# Designing a minibinder for bacteriophage lambda head decoration protein D

The target is bacteriophage lambda head decoration protein D, from Actinomycetes.

Target sequence: MEGIAQTRTEYGSGNRRWLGDLHGLNSTEGGTLNGALFPAGTFPDGLVRSGTDLGRVTASGLLGPYDNAATDGRQTCVGHLVSDQVVTATSRNDAALLNHGAVVRTYLPTGSGHDAAAEADLPGIRYRNA

Starting binder: SRLEREVEELIRELKRYARENPKYRYYFDGWVKQLRVLLREYRRLKSSPSASERELRRAREDLAQSLSVYRTYFRRYKKKIREEREKASQ

Predicted complex (target, then binder):
Amino acid sequence: MEGIAQTRTEYGSGNRRWLGDLHGLNSTEGGTLNGALFPAGTFPDGLVRSGTDLGRVTASGLLGPYDNAATDGRQTCVGHLVSDQVVTATSRNDAALLNHGAVVRTYLPTGSGHDAAAEADLPGIRYRNA
Amino acid sequence: SRLEREVEELIRELKRYARENPKYRYYFDGWVKQLRVLLREYRRLKSSPSASERELRRAREDLAQSLSVYRTYFRRYKKKIREEREKASQ
């Protein structure tokens, strides 16, 4: 258990420089990633990086990548993925997402999907540049 | 079914775009691979006399949601490709 938890913390945590305030981690929201929603290539080797903007599919309640052009509910950003997750086409990954606190947008990962519309969706987060 | 036909049509379009746009082939080929995994699983369960309604429903929902997601990404890449071609023609 502890070795798996340490691996989750270190290996699966990813780069968290995008976190502007560690206090937001005390009350993160839980959710489930639907791996079928994360296109290969955009998410190489199924890696969904810490900081990735997430949207919820209204019909299923499952999380996929935020996309302002979506029409299934993912056009509304519901938070930032806290820890790296590895998905497959059929996987379900329980994950934490940050929806309040502070974020340094400069450090969000390449491919996060982040844009100004996502920031408007998350009024509980203070965004800044590094 | 209509879902299967729409998925097959998307796969055909992705393969055509991958062939015509080598710069983006990595993405489109990867999407084809993922869609085929989901399509194969759905078809397997649909034709199985022992598959539960829940298993089949989940597989259908995953395929349909994946179709919706990939159409959105594909539209974005088609826009990128169109814009790049317009710049190259200037």
């Amino acid at each position: 258990m502890e070795g798996i938890a340490q691996t989750r913390t270190e290996y699966g945590s990813g780069n968290r420089r995008w976190l502007g305030d560690l206090h937001g981690l005390n009350s993160t929201e839980g959710g489930t990633l639907n791996g079928a929603l994360f296109p290969a290539g955009t998410f190489p080797d199924g890696l969904v990086r810490s900081g990735t903007d997430l949207g919820r599919v209204t019909a299923s309640g499952l999380l996929g990548p935020y996309d302002n052009a979506a029409t299934d509910g993912r056009q509304t950003c519901v938070g930032h993925l806290v820890s790296d997750q590895v998905v497959t086409a059929t996987s379900r990954n329980d994950a934490a997402l940050l929806n309040h606190g502070a974020v340094v947008r400069t450090y969000l990962p390449t491919g996060s999907g982040h844009d100004a519309a996502a920031e408007a969706d998350l009024p509980g987060i203070r965004y800044r540049n590094a | 079914s209509r879902l299967e036909r729409e998925v097959e049509e998307l796969i055909r379009e992705l393969k055509r775009y991958a062939r015509e746009n080598p710069k983006y082939r990595y993405y489109f080929d990867g999407w084809v691979k993922q869609l085929r995994v989901l399509l194969r699983e759905y078809r397997r369960l649909k034709s199985s006399p022992s598959a539960s309604e829940r298993e089949l429903r989940r597989a259908r929902e995953d395929l349909a949601q994946s179709l919706s997601v990939y159409r959105t990404y594909f539209r974005r890449y088609k826009k990128k490709i169109r814009e790049e071609r317009e710049k190259a023609s200037q």

Every structure and every effect on binding here is computed from a predicted complex, not measured.

## Binder positions 70, 34 and 26

Step 1 tries Y70W in the binder's helix 3, which is predicted to diminish binding. Neither the starting design nor this variant docks convincingly, so no contacts explain the difference.

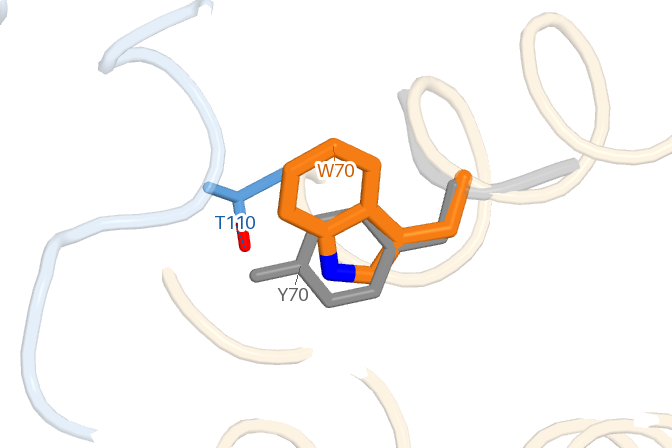
Y70W near target Thr110, with the old binder overlaid on the new pose (old side chain gray, new one orange, target residues blue). Only one of the repeated predictions is pictured each time, with dashes for its possible hydrogen bonds; a bond that most other predictions lack is treated as absent in the text.

In step 2, Q34I in helix 2 is disfavored by the calculation. Swapping a polar amide for a branched hydrocarbon leaves the binder's placement uncertain, and the starting design remains the incumbent.

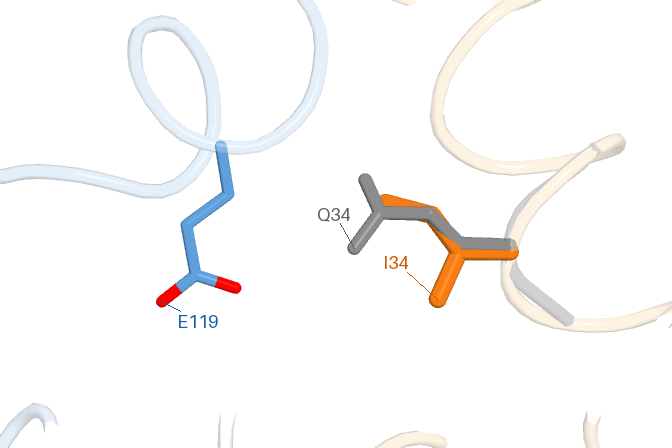
Q34I near target Glu119, with the old binder overlaid on the new pose.

Step 3 combines Y26E and Q34N, both in helix 2, and is predicted to boost binding. A credible pose appears, in which binder Asn34 rests against target Ala89 and binder Glu26 grazes target Gly41. The shorter amide may fit this surface better, though the pair shares the credit. Both substitutions are carried forward.

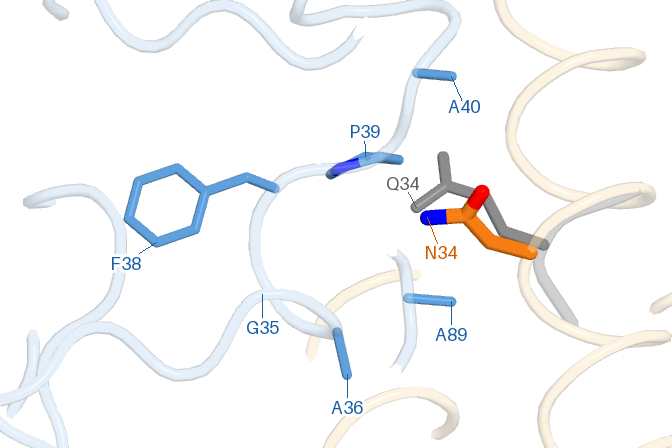
Q34N with target Ala36, Pro39 and Ala89.

## Around target Ala89 and Arg92

Step 4 pairs N34D with R58H in helix 3 and is predicted to be harmful. In the incumbent, binder Arg58 hydrogen-bonds to the backbone of target Thr90 and lies against target Arg92, despite their like charges. The variant has no reliable pose. Histidine may lack the reach, or a charge at position 34 may sit poorly beside target Ala89.

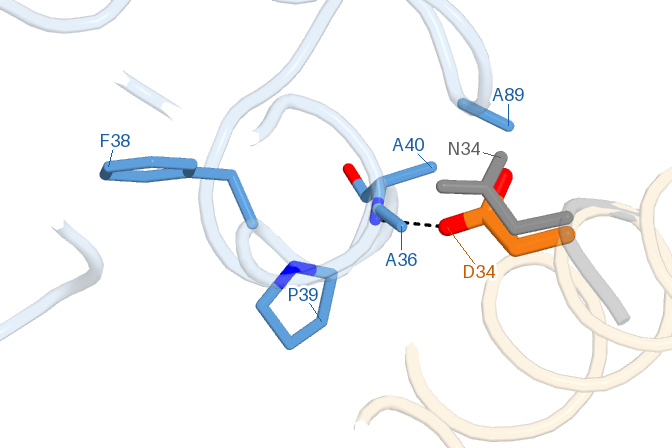
N34D with target Ala36, Pro39 and Ala89.

Step 5, R58D alone, is strongly disfavored by the calculation. An acid facing target Arg92 looks attractive on charge alone, yet the binder no longer docks convincingly. Arginine's length and hydrogen-bond donors probably count for more here than the repulsion.

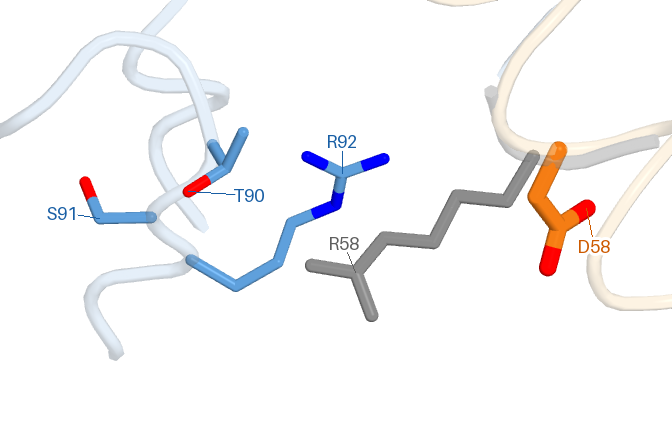
R58D near target Thr90 and Arg92, with the variant overlaid on the earlier pose.

## Around target Ala36, Pro39 and Asp67

Step 6 makes Y70W and T72L in helix 3, and is predicted to diminish binding sharply. Binder Tyr70 hydrogen-bonds to the backbone of target Ala36 and leans on Pro39, while binder Thr72 only brushes target Asp67. With both replaced, the pose becomes uncertain. Losing the tyrosine hydroxyl is a plausible cause, though leucine may contribute.

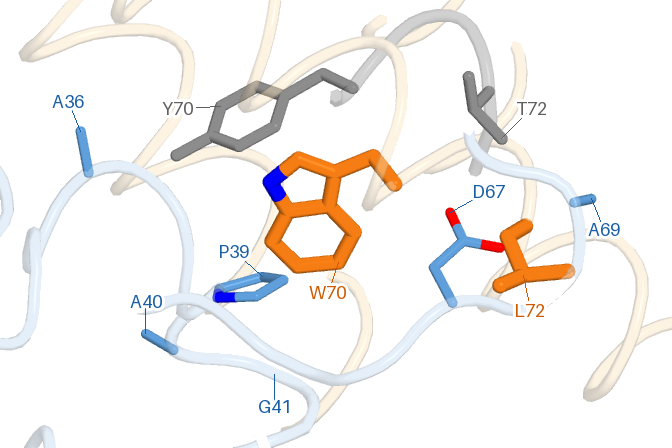
Y70W and T72L with target Ala36, Pro39 and Asp67.

In step 7, E26D with N34H is predicted to be very harmful. The binder's light touch on target Gly41 and its packing on Ala89 give way to an unsettled pose. A histidine ring may fit poorly where asparagine sits, but the shorter acid at position 26 cannot be excluded.

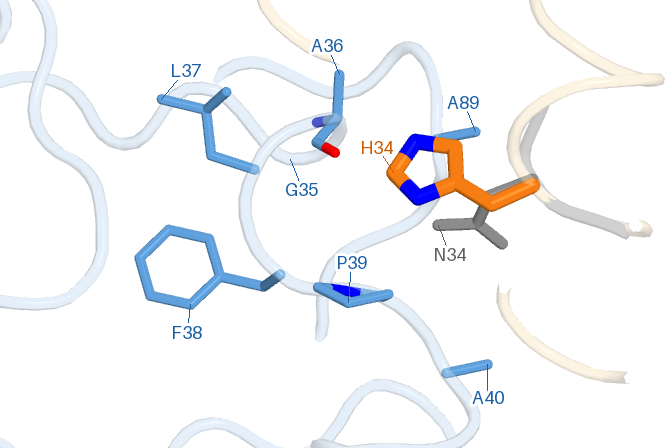
N34H near target Ala36, Pro39 and Ala89, with the variant overlaid on the earlier pose.

Step 8 removes two hydroxyls through Y27F in helix 2 and Y73F in helix 3, a change predicted to be harmless but no real gain. Binder Phe27 covers target Gly41 as tyrosine does, and binder Phe73 keeps the contact with target Pro39 while adding Thr42. The rings seem to matter more than their hydroxyls. The incumbent stays.

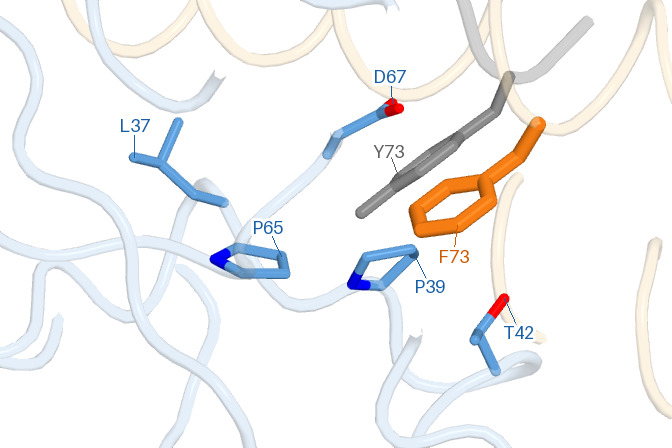
Y73F with target Leu37, Pro39 and Thr42.

The calculation heavily disfavors step 9, L38E in helix 2. Binder Leu38 nestles against target Ala36 and Ala89, and with glutamate there is no dependable pose. Two methyl side chains offer a carboxylate nothing in exchange for shedding its water, which likely explains the loss.

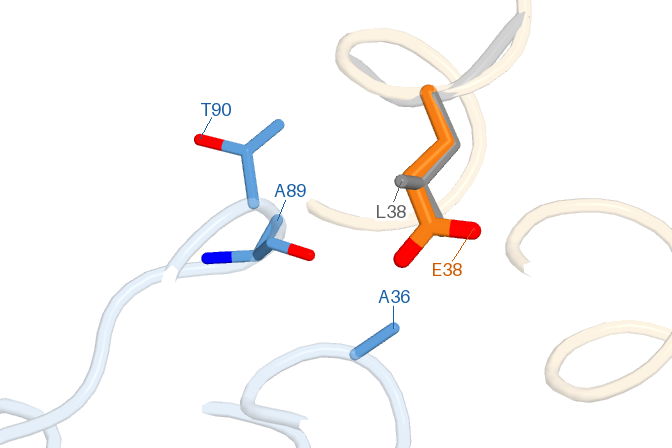
L38E near target Ala36 and Ala89, with the variant overlaid on the earlier pose.

Step 10 joins E26D to R76A in helix 3 and is predicted to diminish binding. Binder Arg76 forms a salt bridge with target Asp67 that alanine cannot make, and the docking becomes doubtful. That bridge seems a greater loss than the faint contact between binder Glu26 and target Gly41, although the two are not separated.

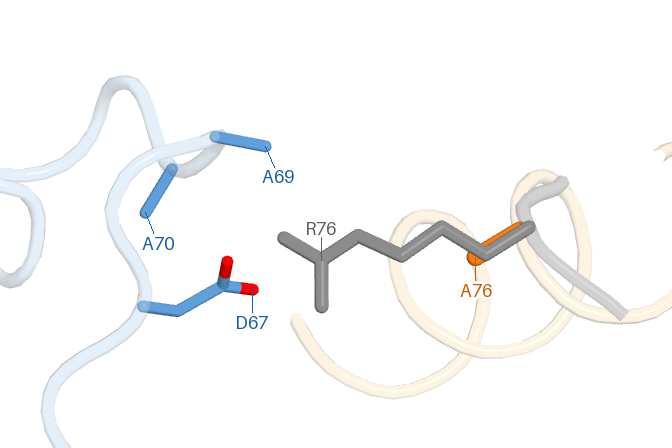
R76A with target Asp67, Ala69 and Ala70.

## Helix 3 along the target surface

Step 11, Q65E with S66A in helix 3, is predicted to be helpful. Binder Gln65 packs against target Leu37 and Val57; glutamate keeps the Val57 contact and hydrogen-bonds to target Asn34 and Ser60. Binder Ala66 gives up serine's hydrogen bond to the backbone of target Ala36 and now just skims that residue.

Elsewhere, binder Asn34 gains contact with target Pro39, binder Tyr73 loses it, and binder Asp62 loses its hydrogen bond to target Asn34. The carboxylate's new bonds may outweigh these losses, though neither substitution is tested alone. This design becomes the incumbent.

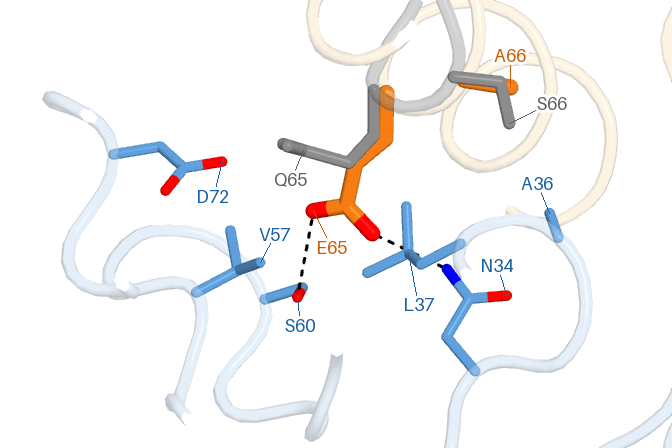
Q65E and S66A with target Asn34, Ala36, Val57 and Ser60.

In step 12, E65Y is predicted to diminish binding severely. Glutamate's bonds to target Asn34 and Ser60 go, along with any convincing pose. A bulky ring presumably cannot fit and satisfy both partners as a slender, flexible side chain can.

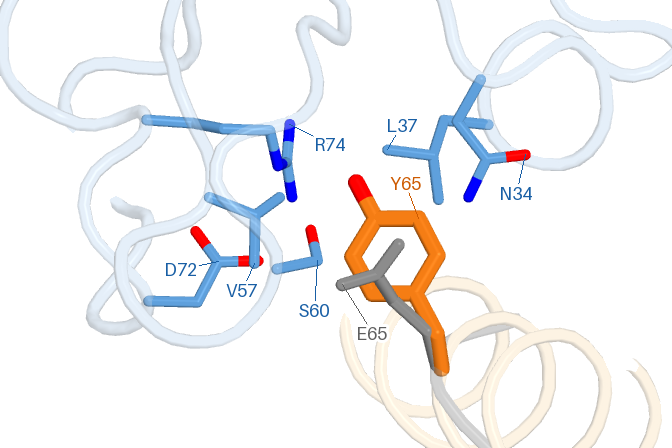
E65Y near target Asn34, Val57 and Ser60, with the variant overlaid on the earlier pose.

Step 13 combines R58M and R76E, and the calculation strongly disfavors it. The incumbent's arginines lie against target Arg92 and pair with target Asp67, respectively, while the variant cannot be placed reliably. Methionine removes a repulsion but also arginine's hydrogen-bond donors, and glutamate would face another acid. Either could be responsible.

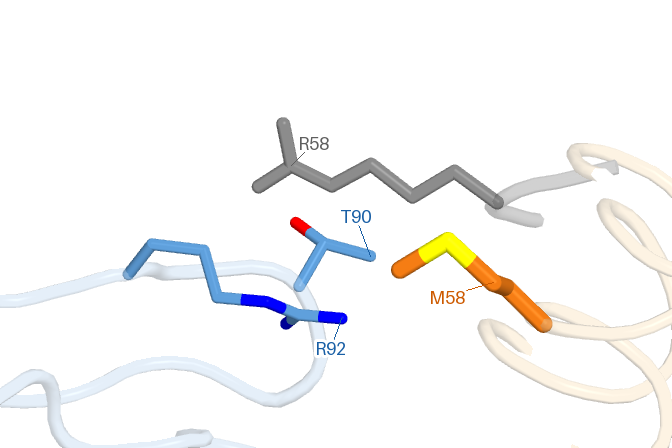
R58M with target Thr90 and Arg92.

Step 14, Y73W, is predicted to boost binding greatly. Binder Tyr73 makes only glancing contact with target Leu37, Pro65, Asp67 and Arg74. Tryptophan packs against Leu37, Pro39 and Pro65 and hydrogen-bonds to Asp67. Its larger ring appears to fill a nonpolar patch that tyrosine underfills, while offering an NH to the acid.

Meanwhile, binder Asn34 and Tyr70 lose their packing on target Pro39, and that asparagine gains a hydrogen bond to the backbone of target Ala36. Trp73 joins the incumbent.

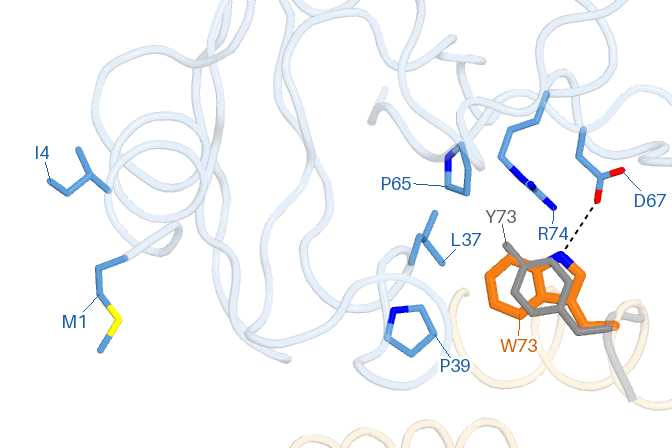
Y73W with target Leu37, Pro39, Pro65 and Asp67.

In step 15, W73K together with R76G is predicted to be harmful. The binder adopts a different pose, where its Lys73 forms a salt bridge with target Asp121, packs on it and Ala117, and hydrogen-bonds to the backbone of Gln75. Binder Gly76 holds no lasting contact. The new interactions apparently do not repay the lost ring packing and both links to target Asp67.

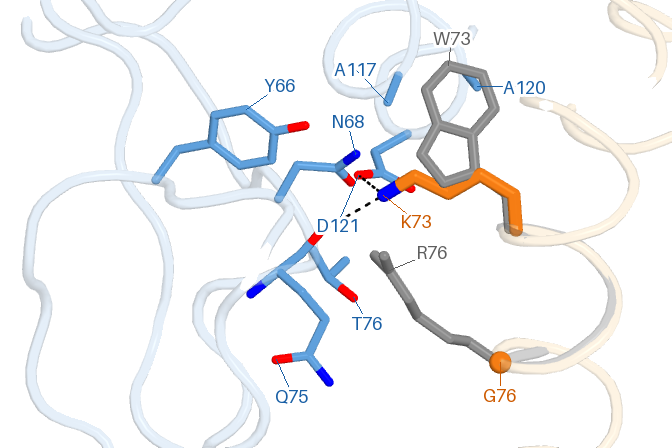
W73K and R76G near target Gln75, Ala117 and Asp121, with the old binder overlaid on the new pose.

## Beside target Gly41

Step 16, E26F, is predicted to leave binding about the same. Binder Glu26 now packs against target Gly41, whereas phenylalanine only grazes it. Glycine has no side chain to engage, which may explain the indifference. The incumbent keeps glutamate.

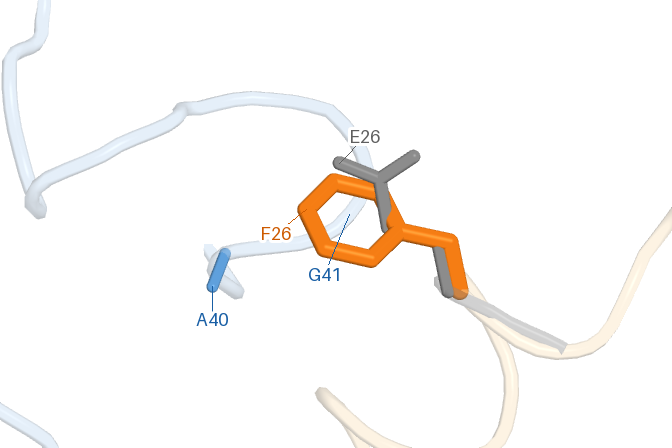
E26F with target Ala40 and Gly41.

## The whole interface

The best design overall comes from step 14 and carries Y26E, Q34N, Q65E, S66A and Y73W. It docks convincingly and is predicted to bind far better than the start.

Final binder: SRLEREVEELIRELKRYARENPKYREYFDGWVKNLRVLLREYRRLKSSPSASERELRRAREDLAEALSVYRTWFRRYKKKIREEREKASQ

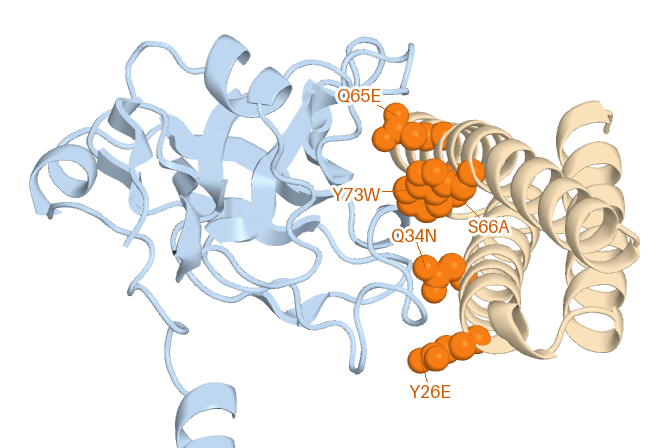
The final complex, with the target pale blue, the binder pale orange and side chains that differ from the start as orange spheres.

The predictions favor a binder that covers the target's nonpolar Leu37, Pro39 and Pro65 and makes polar contacts around them. The clearest preference is tryptophan at binder position 73, flanked by Trp31 on target Pro39 and Val69 on target Leu37. Binder position 38 favors a hydrophobic side chain, and position 27 accepts tyrosine or phenylalanine.

Among polar residues, the calculation favors arginine at binder position 58, beside target Arg92, which also forms a salt bridge with binder Asp62. Paired substitutions give less direct support for binder Glu65 facing target Asn34 and Ser60, binder Asn34 and Tyr70 bonding to the backbone of target Ala36, and binder Arg76 opposite target Asp67.

The predictions argue against acids at binder positions 38 and 58, a bulky ring at 65 and, less certainly, tryptophan at 70 or replacing Asn34 or Arg76. Charge matching alone is a poor guide here, and a side chain's reach and hydrogen-bonding groups appear to matter at least as much.